Single and Paired Changes in a Minibinder for a Polymer-Forming Cytoskeletal Protein

The target is a polymer-forming cytoskeletal protein from Pseudomonadota, possibly one domain of a longer chain. Proteins of this family assemble into filaments in bacteria.

Target sequence: MNSENGKIEGSITVNADFELNGMVTGSVVVEVGAFFRLNGMVLGDLILKAGSEAEVNGVLQGNAINEAGKLTVAGVVKGSLIGDANISPGAIIQ

The binder is a minibinder of 94 residues, and its starting sequence is the first template.

Starting design: MRYLRFIVEDVDGNTYTVDVDLDEEKVVKETASNGEKIKANVVVDPEIIFVSIETKDVFYFFTLSSDLKDLEPEVLGEKDLVKSVKVEKIKSVQ

In silico complex, binder last:
């Protein structure tokens, strides 16, 4: 799985399996068939398209917007959670 | 050179020490009192310093204001597993 430990300026589209241990300053869009693991920080929104998957273990400053993907939250979402999600014990939705 | 030392104590009495170079935006030392090999990461943004510490069982996440007017980090996720966290300015890393 590809990963990024540094900072990505702006928004990105995830179209293959990807792990962020660093920071994205914009939003993250996860496309169909892709898996996104957040162990770092996203300052914008996280948007899951239908058939996508994401795992939030780190920090999402913006909204988690699930458009019929599979979303698991074990870390922190500071914005709103829109759509379905699996919320792990100890997760914080603010 | 601006260095910060994060000293994290978990509820079991283990301590994790992570030194970060704020100007080079990188981890320069990462140690655990129990001898475990840990993996830390740092991202520096104009408003937020983000630090993560991956241990065998737990991923810890901290944020600190980049203006350094106080050294009071926010503990994100897994708060029940953290007994304390201290942040110190240091002049050099051994």
């Amino acid at each position: 799985m590809n990963s990024e430990n540094g900072k990505i300026e702006g928004s990105i589209t995830v179209n293959a399996d990807f792990e962020l241990n660093g920071m994205v300053t914009g939003s993250v869009v996860v496309e169909v068939g892709a898996f996104f693991r957040l162990n770092g920080m996203v300052l914008g929104d996280l948007i899951l398209k239908a058939g996508s998957e994401a795992e939030v273990n780190g920090v999402l400053q913006g909204n988690a917007i699930n458009e019929a993907g599979k979303l698991t939250v074990a870390g922190v979402v500071k914005g709103s959670l829109i759509g379905d999600a699996n919320i792990s014990p100890g997760a914080i939705i603010q | 050179m601006r260095y910060l030392r994060f000293i994290v104590e978990d509820v079991d009495g283990n301590t994790y020490t992570v030194d970060v170079d704020l100007d080079e935006e990188k981890v320069v030392k990462e140690t655990a009192s129990n001898g475990e090999k840990i993996k830390a990461n740092v991202v520096v943004d104009p408003e937020i310093i983000f630090v993560s510490i991956e241990t065998k069982d737990v991923f810890y996440f901290f944020t600190l204001s980049s203006d350094l007017k106080d050294l009071e980090p926010e503990v994100l996720g897994e708060k029940d597993l953290v007994k304390s966290v201290k942040v110190e300015k240091i002049k050099s890393v051994q």

The structures described here are computed, and so is every verdict on whether a change strengthens, weakens or preserves binding; nothing was measured.

The starting design sits across a series of target loops, using three neighboring strands and two loops of its own. On binder strand 4, the side chain of Asn41 hydrogen-bonds to the backbone of target Asn5 and Asn21, Val43 rests against target Lys7, Gly22 and Met23, and the backbone of Val44 hydrogen-bonds to Lys7. In the loop that follows, binder Asp45 lies against Met23. Strand 5 brings Ile48 to target Met41 and Phe50 to Gly40 and Met41. Strand 6 places Phe59 on target Asn39, and Phe61 on Asn39, Asn57 and Gly58. Near the binder's C-terminus, a loop adds Glu74, in a salt bridge with target Lys78, Leu76, against target Val59, and Lys79, against target Ile92. The surface is therefore mixed: small glycines and greasy side chains, exposed backbone, and a few charges.

1. The first mutant is E24K/L76V. Binder Glu24 lies in a loop and has no steady contact with the target, while Leu76, in the C-terminal loop, touches target Val59. Predicted affinity rises, and both changes pass into the template. Lys24 still makes no steady contact, so the structure does not show what it contributes, if anything. Val76 keeps target Val59 and also reaches target Gly58 and Val76. A smaller greasy side chain may suit this spot better than leucine, but the two changes were made together and their effects cannot be separated.

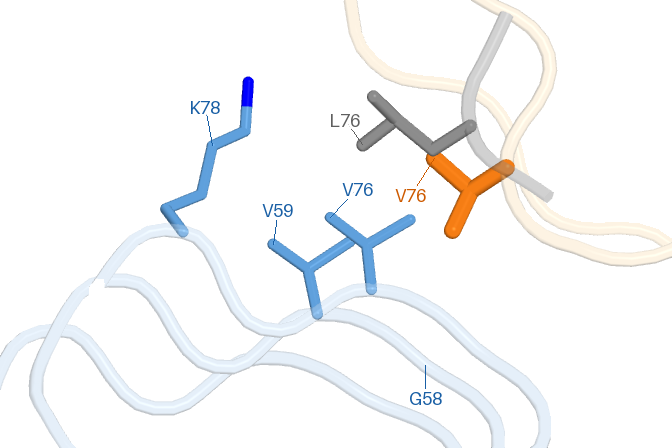
Close-up of L76V, with the old side chain in gray, the new one in orange and target residues Gly58, Val59, Val76 and Lys78 in blue. Only one of the repeated predictions is pictured each time, with dashes for its possible hydrogen bonds; only those that persist from model to model count as bonds in the text.

2. The second mutant, V43L, lengthens a greasy side chain in the middle of strand 4. In the template, Val43 lies against target Lys7, Gly22 and Met23. The change is predicted to diminish binding severely, so valine stays. The modelled complex is too uncertain for the contacts of Leu43 to be read. Since leucine is as greasy as valine but larger, the likely problem is size: this place beside a glycine may have little room to spare.

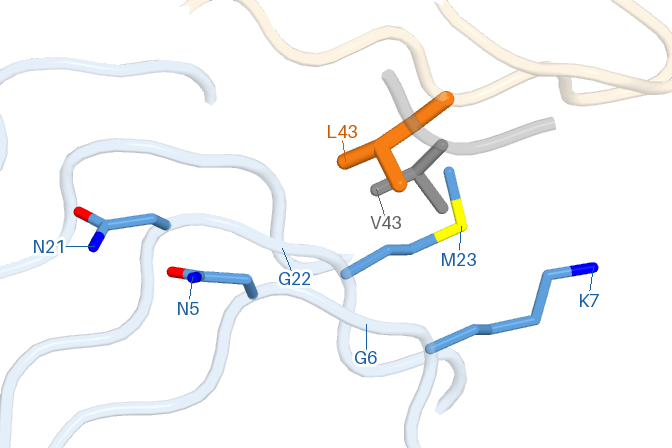
Close-up of V43L beside target residues Asn5, Gly6, Lys7, Asn21, Gly22 and Met23.

3. The next mutant, E78K, reverses a charge in the C-terminal loop, where binder Glu78 has no steady contact with the target. It outperforms the template in silico and replaces it. The side chain of binder Lys78 now hydrogen-bonds to the backbone of target Ala74. Elsewhere, binder Asp45 gains a salt bridge with target Lys7 and Phe61 reaches target Val59, while the salt bridge between binder Glu74 and target Lys78 disappears. A plausible reading is that a long, polar side chain gives this once idle position a partner, and that this outweighs the lost salt bridge.

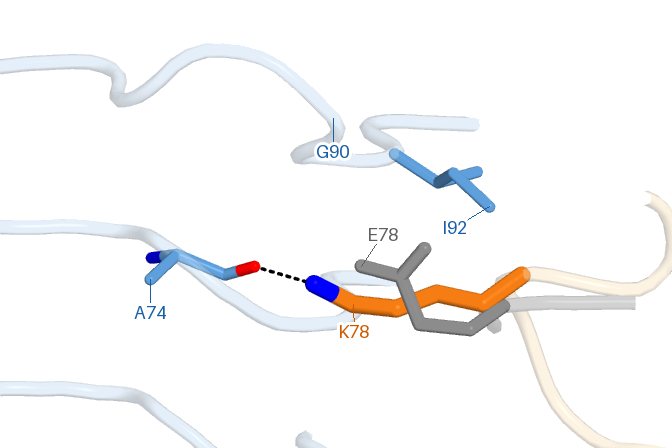
Close-up of E78K, with the old binder laid onto the new pose, beside target residues Ala74, Gly90 and Ile92.

4. N41Y/F50I alters two strands at once. In the template, the side chain of Asn41 hydrogen-bonds to the backbone of target Asn5 and Asn21, and Phe50 covers target Met23, Gly40 and Met41. The pair is predicted to destabilize the complex strongly, and neither change is kept. No trustworthy placement emerges for Tyr41 or Ile50. Tyrosine is much bulkier than asparagine and isoleucine lacks an aromatic ring, so either could be at fault; this mutant alone cannot say which.

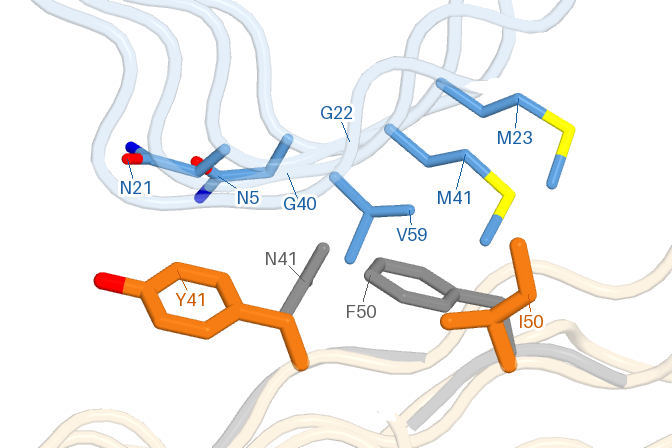
Close-up of N41Y and F50I, laid onto the earlier design's pose, beside target residues Asn5, Asn21, Gly22, Met23, Gly40, Met41 and Val59.

5. In F61I, an aromatic side chain on strand 6 gives way to a branched aliphatic one. Phe61 in the template spans target Asn39, Asn57, Gly58 and Val59. Predicted affinity falls, though less steeply than in the mutants that lose the modelled pose, and phenylalanine remains. Ile61 holds on to Gly58 and Val59 but gives up both asparagines. Binder Thr63 now meets target Met41 and the salt bridge from binder Glu74 to target Lys78 returns, yet binder Lys78 loses its hydrogen bond to Ala74. The loss of the broad aromatic ring probably matters here, and the regained salt bridge does not make up for it.

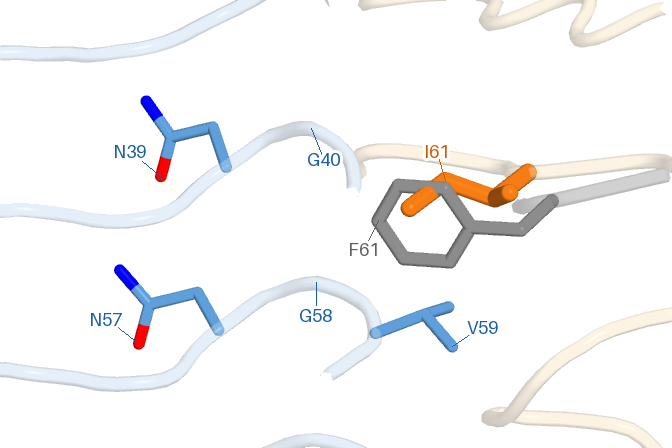
Close-up of F61I beside target residues Asn39, Gly40, Asn57, Gly58 and Val59.

6. N41D returns to strand 4 with a single change. It replaces the neutral amide of Asn41, whose side chain hydrogen-bonds to the backbone of target Asn5 and Asn21, with a negatively charged group of nearly the same size. The mutant underperforms in silico by a wide margin, and the template is unchanged. The contacts of Asp41 cannot be assigned with confidence. Because size barely changes, the added charge and the lost amide are the likeliest causes.

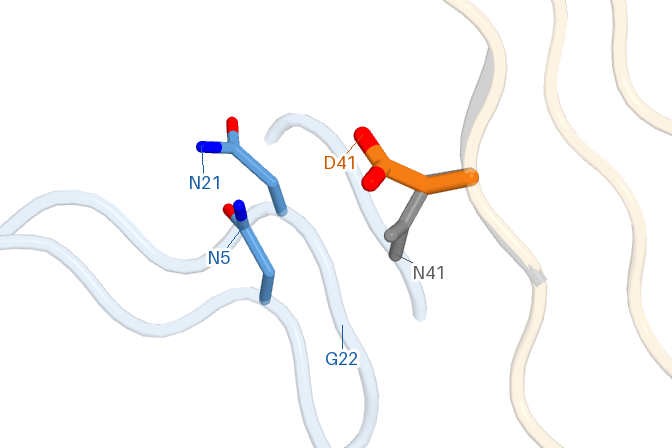
Close-up of N41D, laid onto the earlier design's pose, beside target residues Asn5, Asn21 and Gly22.

7. V43Q/K78Y pairs a change in strand 4 with one in the C-terminal loop. Val43 makes greasy contact with target Lys7, Gly22 and Met23, and binder Lys78 hydrogen-bonds through its side chain to the backbone of Ala74. A large drop in predicted affinity follows, and both original residues stay. Neither new side chain is placed reliably. Glutamine is larger than valine, as leucine is, and also polar, so it may well fit poorly at position 43; the share owed to Tyr78 remains unknown.

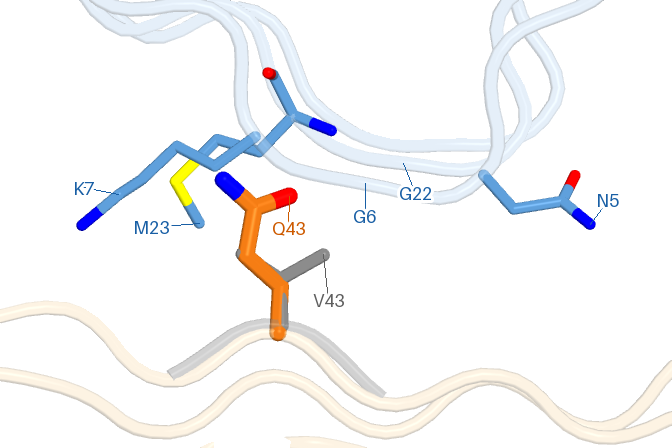
Close-up of V43Q, laid onto the earlier design's pose, beside target residues Asn5, Gly6, Lys7, Gly22 and Met23.

8. F59D puts a small, charged side chain on strand 6 in place of Phe59, which lies against target Asn39. The mutant is predicted to bind far more weakly, so the aromatic residue is retained. Asp59 finds no steady partner on the target, and the hydrogen bond from binder Lys78 to Ala74 is lost as well. The simplest inference is that the contact with Asn39 depends on the large ring, which aspartate cannot replace.

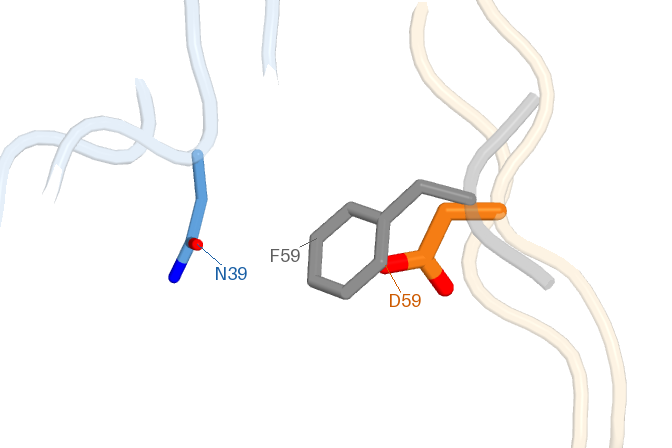
Close-up of F59D beside target residue Asn39.

9. E74Q/G77Y makes two changes in the C-terminal loop. In the template, binder Glu74 has only slight contact with target Lys78, and Gly77 only grazes target Val76 and Ile92. The pair is predicted to destabilize the complex greatly, and it is set aside. Tyr77 does gain contact with target Asn57 and Ala74, while Gln74 stays loosely placed near Val76, Lys78 and Ile92. But the whole pose shifts: binder Val76 gains Gly58, while Asp45 loses its salt bridge with target Lys7 and binder Lys78 its hydrogen bond to Ala74. A bulky residue in place of glycine could be what displaces the loop, though the paired change leaves this open.

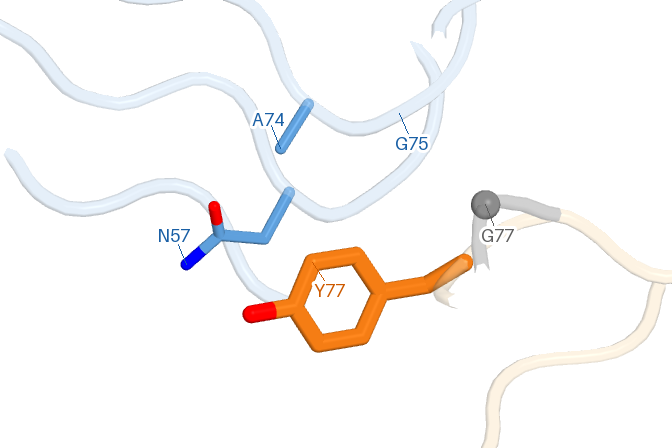
Close-up of G77Y, with the old binder laid onto the new pose, beside target residues Asn57, Ala74 and Gly75.

10. F50I now appears alone. Phe50, on strand 5, covers target Met23, Gly40 and Met41. By itself the change is predicted to diminish binding drastically, and Phe50 stays in the template. Again the model offers no dependable position for Ile50. This single mutant shows that F50I is enough to cause a large predicted loss without any change at Asn41. Isoleucine is still greasy, so the missing aromatic ring is the likely reason.

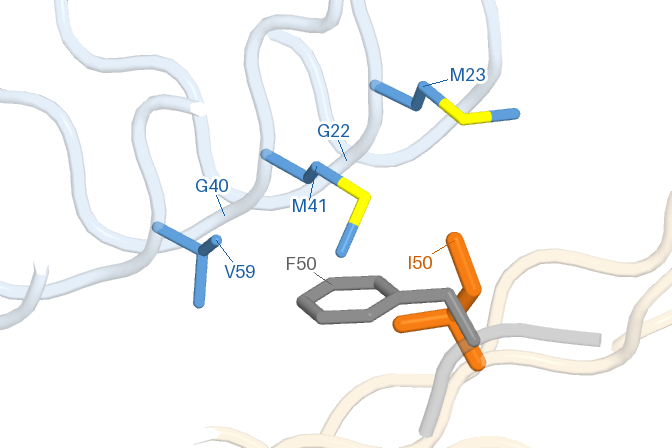
Close-up of F50I beside target residues Gly22, Met23, Gly40, Met41 and Val59.

11. F50Y/F61Y keeps both aromatic rings and adds a hydroxyl group to each. The template's Phe50 meets target Met23, Gly40 and Met41, and its Phe61 meets Asn39, Asn57, Gly58 and Val59. In silico, the mutant falls far short of the template, which keeps both phenylalanines. Neither tyrosine can be located confidently. The extra polar group may be poorly accommodated at one site or both, but the pair does not reveal which.

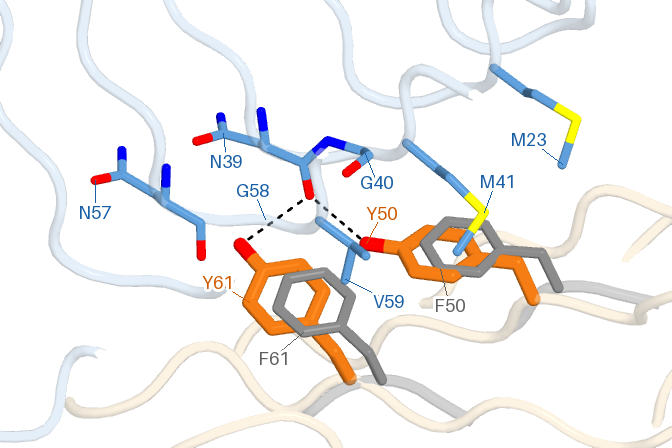
Close-up of F50Y and F61Y beside target residues Met23, Asn39, Gly40, Met41, Asn57, Gly58 and Val59.

12. D45E lengthens an acidic side chain in the loop after strand 4. Asp45 forms a salt bridge with target Lys7 and also lies against Met23. Predicted affinity decreases sharply, and aspartate is kept. The model does not settle on a pose from which Glu45 could be judged. As the negative charge is preserved, the longer side chain is the probable difficulty: the right charge does not seem to be sufficient here.

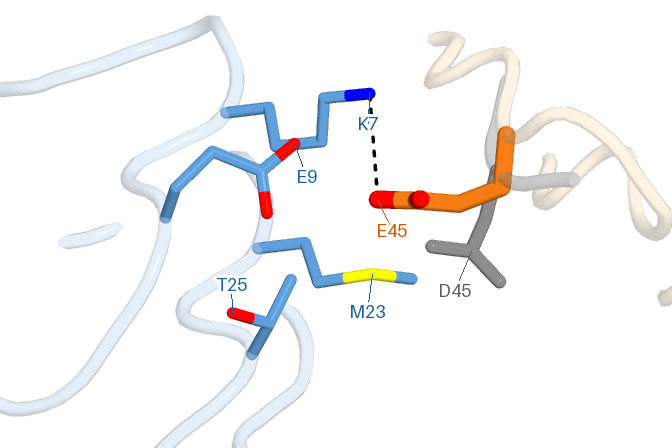
Close-up of D45E beside target residues Lys7, Glu9, Met23 and Thr25.

13. N41T/F59N changes one residue on strand 4 and one on strand 6. The side chain of Asn41 hydrogen-bonds to the backbone of target Asn5 and Asn21, and Phe59 rests on target Asn39. The mutant is predicted to bind much less well, and neither change enters the template. Thr41 and Asn59 both lack steady contacts. Phe61 also loses target Asn57, and binder Lys78 loses Ala74. Both replacements are smaller than the originals, which may explain the empty contacts, but the damage cannot be divided between them.

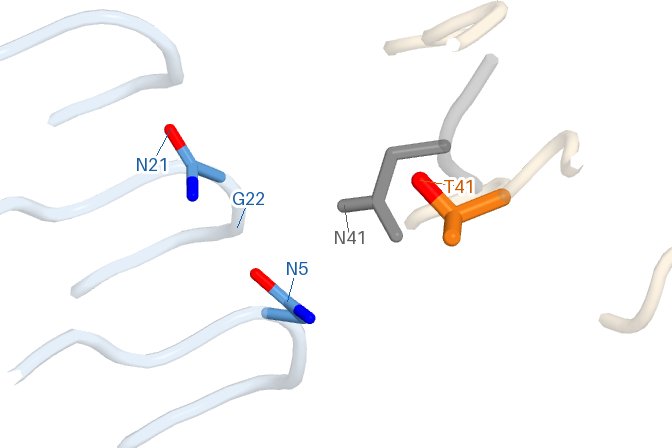
Close-up of N41T beside target residues Asn5, Asn21 and Gly22.

14. K39Q/D45A removes a charge from each of two binder positions. Lys39, on strand 4, has only marginal contact with target Asn21, whereas Asp45 combines its salt bridge to Lys7 with contact to Met23. The outcome is a large predicted loss of affinity, and both charged residues remain. Neither replacement has a reliable modelled position. Alanine cannot form a salt bridge, which probably hurts, but the contribution of K39Q is not isolated.

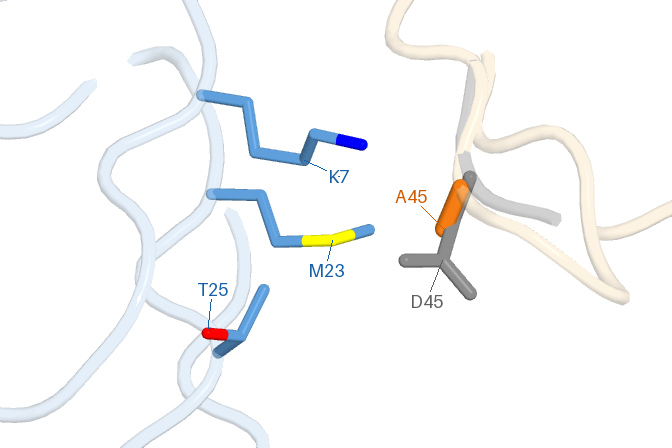
Close-up of D45A, laid onto the earlier design's pose, beside target residues Lys7, Met23 and Thr25.

15. P46E/F61H alters the loop after strand 4 and the aromatic position on strand 6. Pro46 only skims target Lys7, while Phe61 covers Asn39, Asn57, Gly58 and Val59. This mutant is predicted to boost binding, and it becomes the new template. Glu46 forms a salt bridge with target Lys7, although it also sits near the like charge of target Glu9. The side chain of His61 hydrogen-bonds to the backbone of Asn39 and retains Gly58 and Val59, but not the contact with Asn57. Opposite charges at one site and a polar aromatic ring at the other offer a reasonable explanation, with no way to apportion the gain.

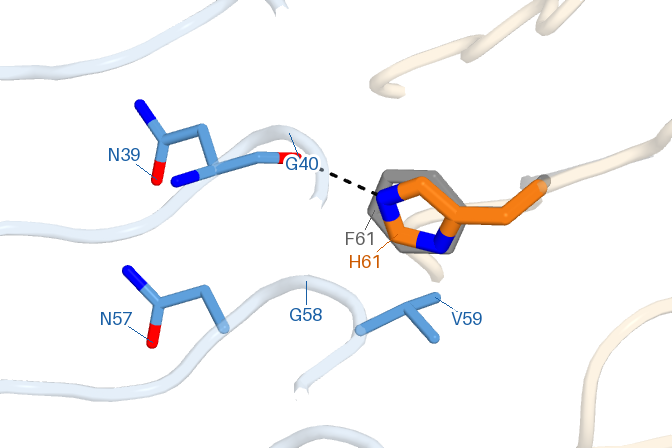
Close-up of F61H beside target residues Asn39, Gly40, Asn57, Gly58 and Val59.

16. G77W places the largest natural side chain at a glycine of the C-terminal loop. Gly77 has only faint contact with target Val76 and Ile92. The mutant is predicted to weaken binding heavily, so glycine stays. Trp77 does lie against target Ala74, Gly75 and Val76, and the backbone of Val44 hydrogen-bonds to Lys7. However, Glu46 loses its salt bridge with Lys7, along with its closeness to Glu9, and His61 loses Val59. The bulk of tryptophan probably costs more at established contacts than it earns locally.

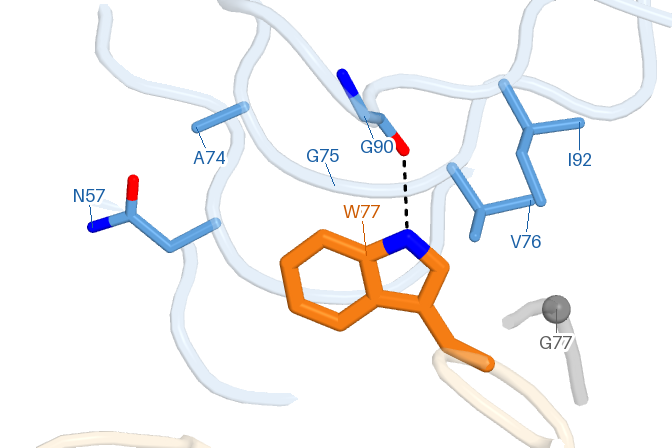
Close-up of G77W beside target residues Asn57, Ala74, Gly75, Val76, Gly90 and Ile92.

The best design overall is therefore the template that carries E24K, L76V, E78K, P46E and F61H. It is predicted to bind far better than the starting design, and its modelled interface is confident.

Final design: MRYLRFIVEDVDGNTYTVDVDLDKEKVVKETASNGEKIKANVVVDEEIIFVSIETKDVFYHFTLSSDLKDLEPEVVGKKDLVKSVKVEKIKSVQ

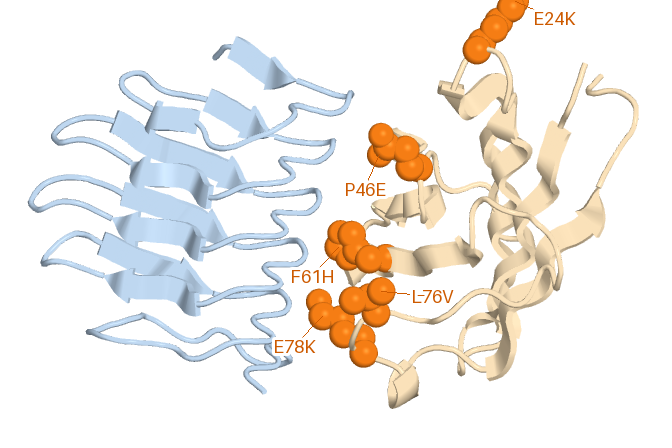
The whole final complex, with the target in pale blue, the binder in pale orange and the side chains that differ from the start as orange spheres.

What this target wants, as far as the predictions show, is a close fit to its loops. On strand 4, they favor asparagine at 41, whose side chain reaches the backbone of target Asn5 and Asn21, and compact valine at 43; aspartate at 41 and leucine at 43 each fail alone. Phenylalanine is favored at 50, against Gly40 and Met41, and at 59, against Asn39. Position 61 wants an aromatic ring: isoleucine does worse than phenylalanine, and histidine belongs to an improved pair, while tyrosine was tried only alongside F50Y.

Around target Lys7, negative charge is favored, but its placement matters. Aspartate suits position 45 better than glutamate, whereas glutamate at 46 is promising, though untested apart from F61H. In the C-terminal loop, lysine at 78 is supported by a single change, valine at 76 only by a pair, and glycine at 77 by the failure of tryptophan. The predictions advise against enlarging Val43 or Gly77, charging position 41 or 59, and trading established contacts for new surface elsewhere.